# Reshaping a minibinder against a sigma factor sensor

We began with a 67-residue, three-helix minibinder, modelled against a sensor of an ECF-type sigma factor from Schleiferiaceae.

Target sequence: MAKRIVALTVLLMSVLCAGAQHDKIHQKARTRIENMRIAIITSRLDLTTEESEKFWPLYNEYRKKIDKLHQDRMELIDRKMQSDSVNALSDGEAEKVLSSILKINDEYARVQNEYYKRFQKLLGSRRALELYRSEVQFKRAIVRELREMPERRAD

Starting binder: MDLSLPEKIAAVIAAVVIIAIGKKLGKHDEKVEKADEILDEIVENSSDSQLEEIMKQLSLFLDSASD

Modelled complex:
Amino acid sequence: MAKRIVALTVLLMSVLCAGAQHDKIHQKARTRIENMRIAIITSRLDLTTEESEKFWPLYNEYRKKIDKLHQDRMELIDRKMQSDSVNALSDGEAEKVLSSILKINDEYARVQNEYYKRFQKLLGSRRALELYRSEVQFKRAIVRELREMPERRAD
Amino acid sequence: MDLSLPEKIAAVIAAVVIIAIGKKLGKHDEKVEKADEILDEIVENSSDSQLEEIMKQLSLFLDSASD
């Protein structure tokens, strides 16, 4: 009886510790990605204090919308593809899924165009173009981070 | 084509391992170049939330492999 209670307690503690570790690692990854993006944009745009106060709320709103659209598209794909049944969909069902994906793609373009007009008005065309290019540099920085993770752990 | 998140995670781990082995052996062959292309493509087509999960899972994989 006592051995069973001790074993259950140890198991429960192990599960709780694993959950806390995953949350900590996820938060660290989120913070790293956010800091990388902020650092790249800050280094490239040379924002005044007044510009920064207007820019960051606008940019964060833009990123939320773009990230939401990407998540929505992936949710459509994952929900229909998780069954391993490639031909489980009727032609009508496949048409609806495809139409929804293409609608999301159109919305990506519309949101990007709308917000870049607003960035252009706030920052001028040259710095709006630099903001657009900063996404390429952010993606490049992410690739570098992923490559370097094994080196930091091996040596 | 869009990959599911589990597929992206698996592909990133494989690519990173191939690149790391190539660096240790001083080899930059076709496999390493292809792994680099795959990594670039996955990152380009990933949302911020997907990148968070990819980095988390790669970190967990590397921690388990270093024991």
């Amino acid at each position: 009886m006592a051995k069973r209670i001790v074993a259950l307690t140890v198991l429960l503690m192990s599960v709780l510790c694993a959950g806390a570790q995953h949350d900590k690692i996820h938060q660290k990854a989120r913070t790293r990605i956010e800091n990388m993006r902020i650092a790249i944009i800050t280094s490239r745009l040379d924002l005044t204090t007044e510009e920064s106060e207007k820019f960051w709320p606008l940019y964060n709103e833009y990123r939320k919308k773009i990230d939401k659209l990407h998540q929505d598209r992936m949710e459509l794909i994952d929900r229909k593809m998780q069954s391993d049944s490639v031909n489980a969909l009727s032609d009508g069902e496949a048409e609806k899924v495809l139409s929804s994906i293409l609608k999301i793609n159109d919305e990506y373009a519309r949101v990007q165009n709308e917000y870049y007009k607003r960035f252009q008005k706030l920052l001028g065309s040259r710095r709006a173009l630099e903001l657009y290019r900063s996404e390429v540099q952010f993606k490049r920085a992410i690739v570098r981070e992923l490559r370097e993770m094994p080196e930091r752990r091996a040596d | 084509m869009d990959l599911s998140l589990p597929e992206k995670i698996a592909a990133v781990i494989a690519a990173v391992v191939i690149i790391a082995i190539g660096k240790k052996l001083g080899k930059h062959d076709e496999k390493v170049e292809k792994a680099d292309e795959i990594l670039d493509e996955i990152v380009e087509n990933s949302s911020d939330s997907q990148l968070e999960e990819i980095m988390k899972q790669l970190s967990l994989f590397l921690d388990s492999a270093s024991d």

The binder's third helix made most of the contacts. Its Leu51, Met55, Leu58 and Leu62 lay along the target's hydrophobic stretch from Phe138 to Pro150, while its Asp48 and Glu52 paired with target arginines. The other helices leaned on the target between Lys139 and Glu151.

Every structure, and every verdict on whether binding rose, fell or held, came from computation rather than experiment. Each mutant was compared with the parent, meaning the best design up to that point.

## 1. L62S and D63E

The L62S/D63E mutant was predicted to engage the target about as strongly as the parent, which stayed in place. In the third helix, Leu62 had rested on the target's Met149, Pro150 and Arg153; serine only grazed the first two. Glu63 gave up the aspartate's salt bridge to Arg153. The contacts did not explain why these losses were tolerated.

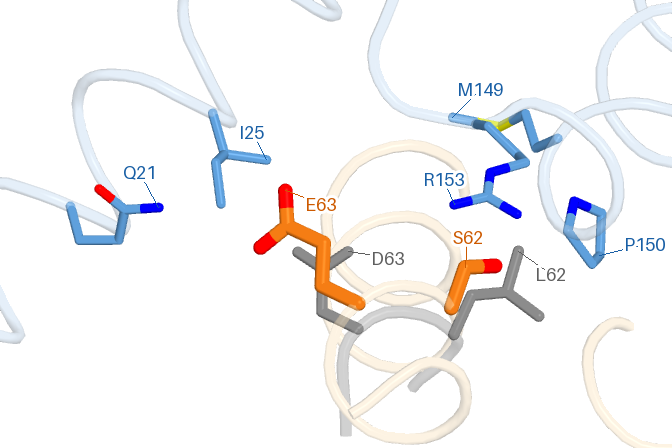
L62S and D63E near Met149, Pro150 and Arg153, with old side chains gray, new ones orange and target residues blue. In every panel, a dashed line is a polar contact in that particular model; the discussion ignores those that don't recur across predictions.

## 2. Q50A and L62K

Q50A with L62K left a weaker predicted binder. Ala50 lost a faint touch on the target's Met74. Lys62 hydrogen-bonded to the target's Met149 backbone but brought positive charge beside Arg153, which lost its bond to the binder's Ser59. Repulsion may have contributed.

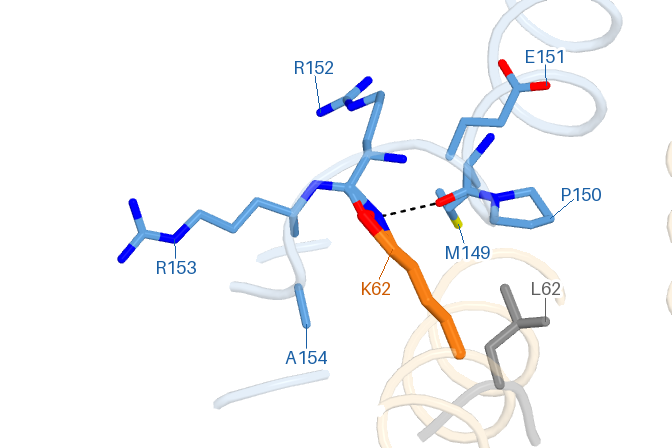
L62K beside the target's Met149, Pro150 and Arg153.

## 3. D40M and V43W

With D40M and V43W, both in the second helix, predicted association was strongly disfavored, and no reliable complex emerged. Asp40 had been marginal, but Val43 had nestled among the target's Lys139, Ile142 and Val143. Tryptophan was plausibly too large there.

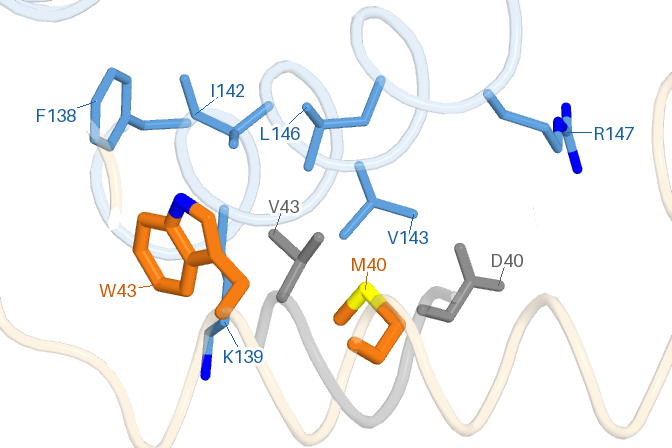
V43W and D40M with the target's Lys139, Ile142, Val143 and Arg147.

## 4. D36E and S47F

Our calculations indicated that D36E with S47F favored complex formation, and this mutant became the parent. Glu36, in the second helix, kept the salt bridge to the target's Arg147 using a longer side chain. In the following loop, Phe47 lay against the target's His70, though serine's backbone hydrogen bond was gone. The binder's Glu44 gained a backbone bond to the target's Lys139. Either swap could have supplied the benefit.

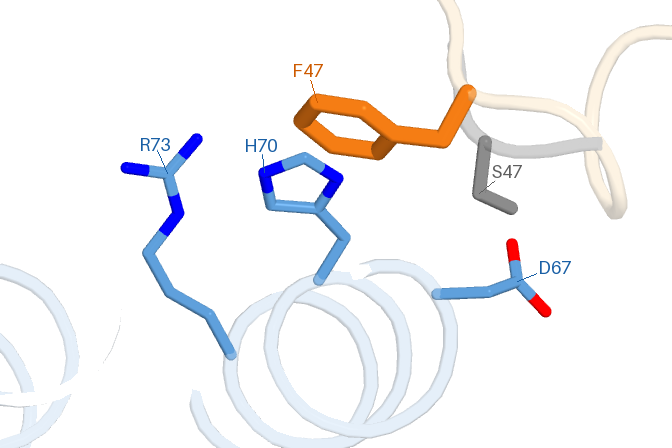
S47F near the target's Asp67, His70 and Arg73.

## 5. L5F and L60F

The mutant carrying L5F and L60F underperformed the parent in predicted binding. Phe5, in the first helix, merely brushed the target's Met74 and Asp78. Phe60, in the third, lost leucine's hold on the target's His22 and Ile25, and the binder's Glu52 let go of His26 and its salt bridge to Arg30. Larger rings had bought little contact.

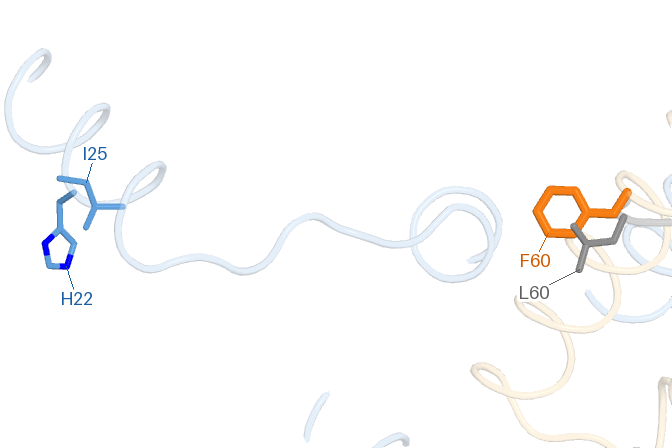
L60F near the target's His22 and Ile25.

## 6. E52N and S66W

The pair E52N and S66W fell far below the parent in computed binding. Glu52 had bonded to the target's His26 and Arg30; the shorter, neutral asparagine turned to Thr31 and Ile33 instead. Near the binder's C-terminus, Trp66 added contact with the target's Arg153. The lost charge pair seemed the likelier cause.

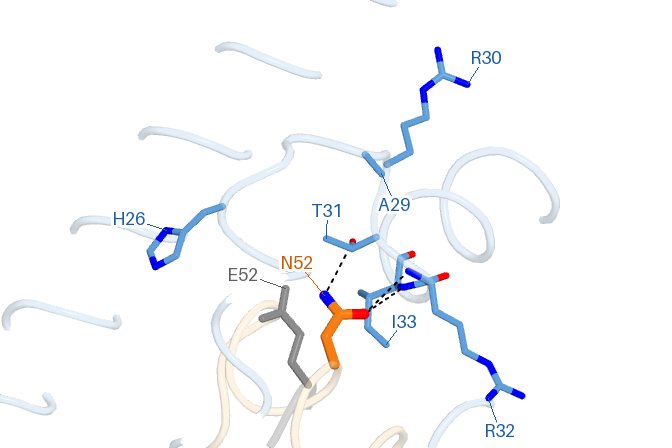
E52N among the target's His26, Arg30, Thr31 and Ile33.

## 7. F47S and L58M

The F47S/L58M mutant was predicted to engage the target less strongly than the parent. Ser47 still met the target's His70, and Met58, like leucine, met Leu146 and Met149. The binder's nearby Met55 slipped off the target's Ala29, but the contacts offered no clear explanation.

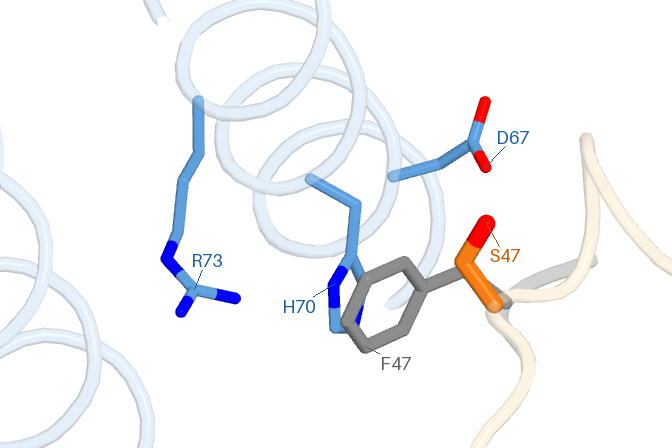
F47S near the target's Asp67, His70 and Arg73.

## 8. F47N and L58F

F47N with L58F left a much weaker predicted binder. Asn47 added a hydrogen bond to the target's His70, and Phe58 extended its reach to Pro150. Yet the binder's Ala20, Ile54 and Met55 lost contact with the target's Pro150, Leu146 and Ala29, respectively. The ring may have crowded its neighbors.

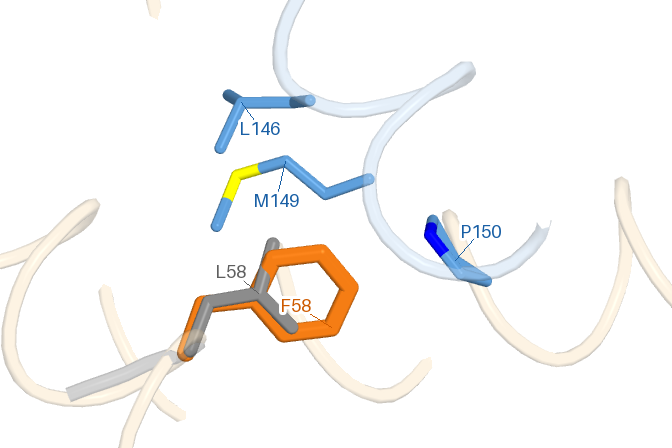
L58F against the target's Leu146, Met149 and Pro150.

## 9. F47M and S66D

For the binder carrying F47M and S66D, computed association was disfavored relative to the parent. Methionine preserved the contact with the target's His70, and the previously idle position 66 now just reached Arg153. These small differences left the decline unexplained.

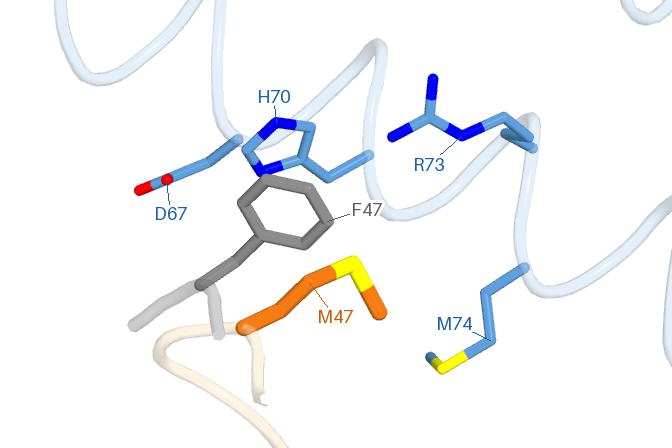
F47M near the target's His70, Arg73 and Met74.

## 10. E36Q and L60A

Our calculations indicated that E36Q with L60A disfavored complex formation. Neutral Gln36 could not keep the salt bridge to the target's Arg147, and Ala60 fell short of His22 and Ile25. As with Phe60, the binder's Glu52 lost its bonds to the target's His26 and Arg30, suggesting that Leu60 helped seat this helix.

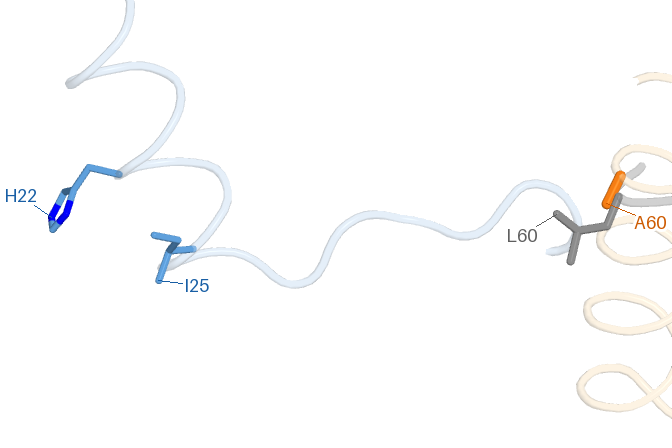
L60A near the target's His22 and Ile25.

## 11. E36Q and L39Q

The mutant combining E36Q and L39Q badly underperformed the parent in predicted binding and could not be placed with confidence. In the second helix, Leu39 had covered the target's Val143 and Arg147. Making it polar while neutralizing Glu36 probably removed both hydrophobic and electrostatic support from one patch.

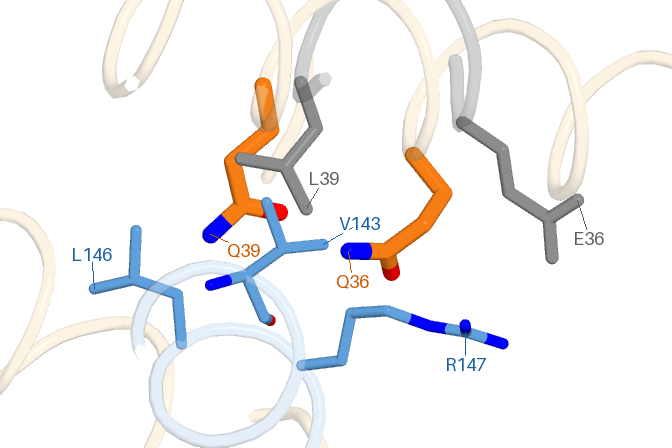
L39Q and E36Q, laid onto the parent's pose, beside the target's Val143, Leu146 and Arg147.

## 12. K8Q and F47G

The pair K8Q and F47G outperformed the parent computationally and replaced it. In the first helix, Gln8 settled against the target's Met74, where lysine had made no lasting contact. Gly47 only skimmed the target's Asp67 and His70, but the binder's Asp48 and Ser49 gained hydrogen bonds to Asp67, and its Leu5 gained a backbone bond to Asp78. Glycine's flexibility may have let the loop settle, although neither swap was tested alone.

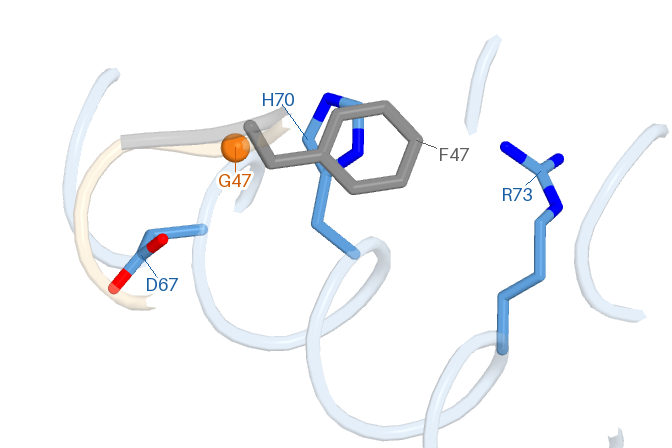
F47G near the target's Asp67, His70 and Arg73.

## 13. D48S and E52Q

The D48S/E52Q mutant was predicted to engage the target far less strongly, and its placement was uncertain. Asp48, at the start of the third helix, had paired with the target's Arg37 and Arg63, and Glu52 with Arg30. Neutral side chains presumably left those positive charges without partners.

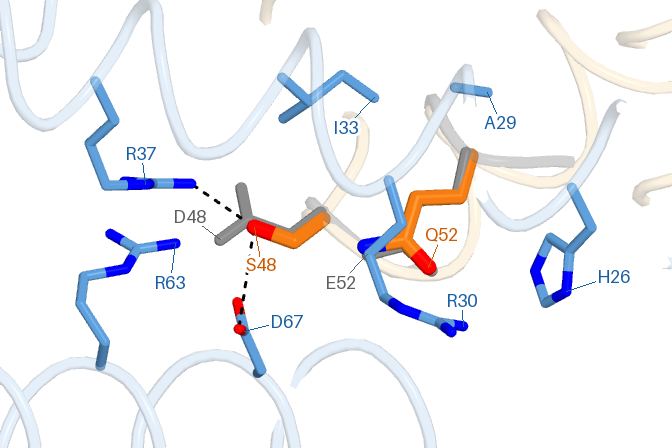
D48S and E52Q with the target's His26, Arg30, Arg37, Arg63 and Asp67.

## 14. E53A and L62N

E53A with L62N left a weaker predicted binder. Ala53 lost only a glancing contact with the target's His26. Asn62 traded leucine's packing for a hydrogen bond to the target's Met149 backbone, and the binder's Met55 lost Ala29 and Leu146. Since Ser62 had been tolerated in an earlier mutant, the disturbance around Met55 may have mattered more than losing leucine.

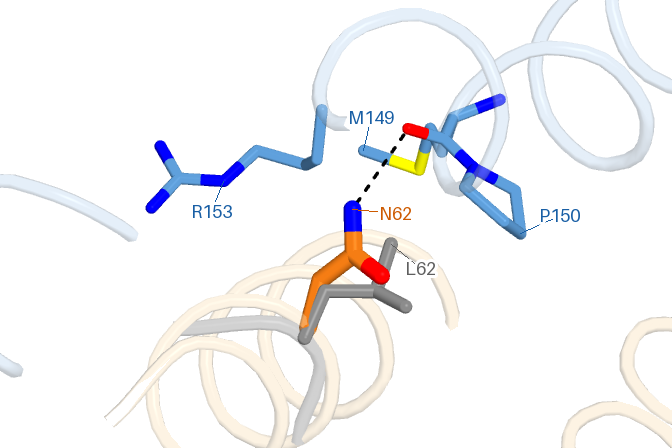
L62N beside the target's Met149, Pro150 and Arg153.

## 15. G47T and E52Q

With G47T and E52Q, predicted association was heavily disfavored. Thr47 restored contact with the target's His70, but the binder's Asp48 lost its backbone bond to Asp67 and sat close to that like charge. Gln52 kept only the target's Ile33, abandoning His26 and Arg30. Both changes plausibly hurt.

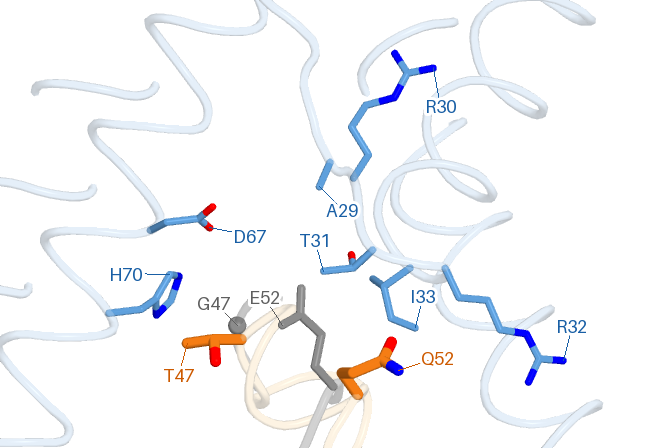
E52Q and G47T with the target's Arg30, Ile33, Asp67 and His70.

## 16. D2P and V16I

Our calculations indicated that D2P with V16I was roughly neutral toward complex formation, so the parent was retained. At the binder's N-terminus, Pro2 exchanged a backbone bond to the target's Gln82 for contact with Ile77. In the first helix, Ile16 kept the target's Leu146 and Pro150 and added Arg147, while Met55 lost Ile33. Gains and losses apparently balanced.

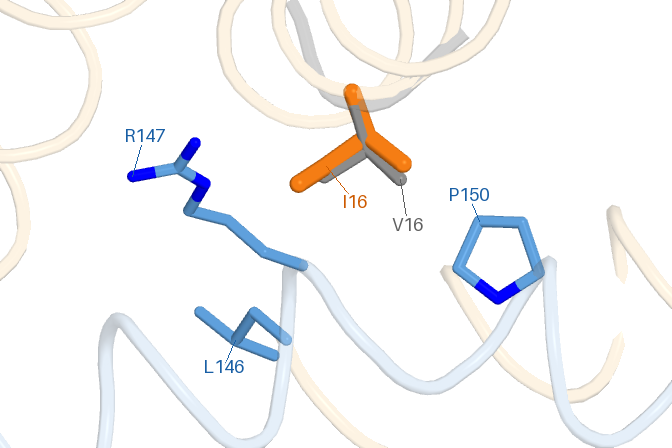
V16I against the target's Leu146, Arg147 and Pro150.

## 17. Q50E and K56F

The mutant carrying Q50E and K56F underperformed the parent in predicted binding. In the third helix, Glu50 kept the target's Met74 and added a hydrogen bond to His70. Phe56 kept the target's Ile25 and His26 and reached His22, but the binder's Leu60 lost Ile25. The ring may have displaced that leucine.

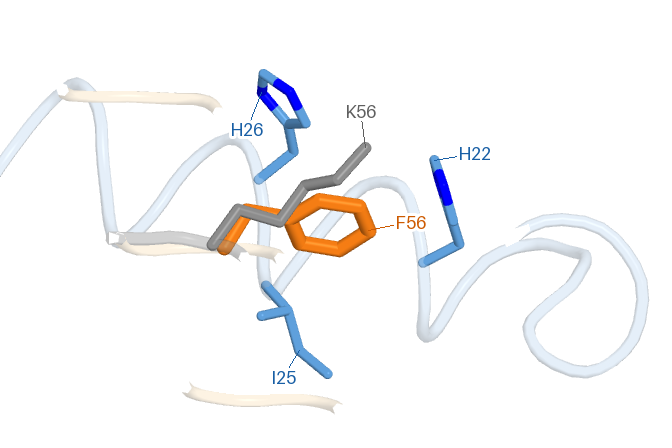
K56F against the target's His22, Ile25 and His26.

## What the predictions favor

The best design was mutant 12, carrying K8Q, D36E and S47G relative to the start. It had a confidently modelled interface and far better predicted binding than the starting design.

Final binder: MDLSLPEQIAAVIAAVVIIAIGKKLGKHDEKVEKAEEILDEIVENSGDSQLEEIMKQLSLFLDSASD

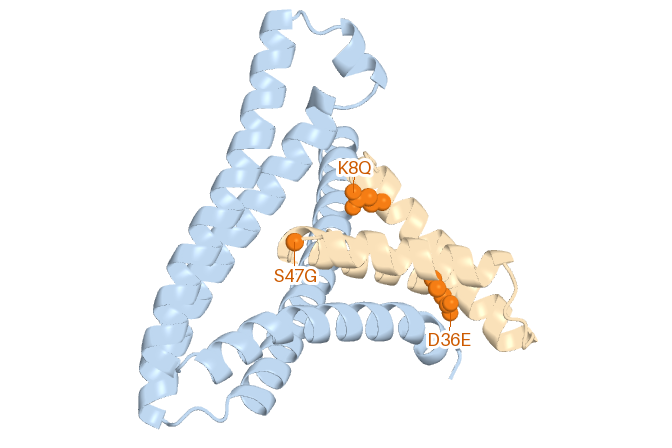
The final complex, with the target pale blue, the binder pale orange and side chains differing from the start as orange spheres.

Because swaps came in pairs, lessons about single positions remain inferences. The predictions favor acidic binder residues facing the target's arginines: Glu36 at Arg147, Asp48 at Arg37 and Arg63, and Glu52 at Arg30. Every mutant that neutralized one of them fared worse.

They also favor moderately sized hydrophobic side chains: the binder's Leu39 and Val43 at the target's Val143, Leu58 at Leu146 and Met149, and Leu60 at Ile25. The binder's Leu51 and Met55 filled out this surface but were never varied. Glycine in the loop at 47, together with Gln8 against the target's Met74, was the preferred combination.

The predictions argue against aromatic bulk at binder positions 43, 56, 58 and 60, a polar residue at 39, and lysine or asparagine at 62. Above all, they discourage adding a contact at the expense of the charge pairs and packing around it.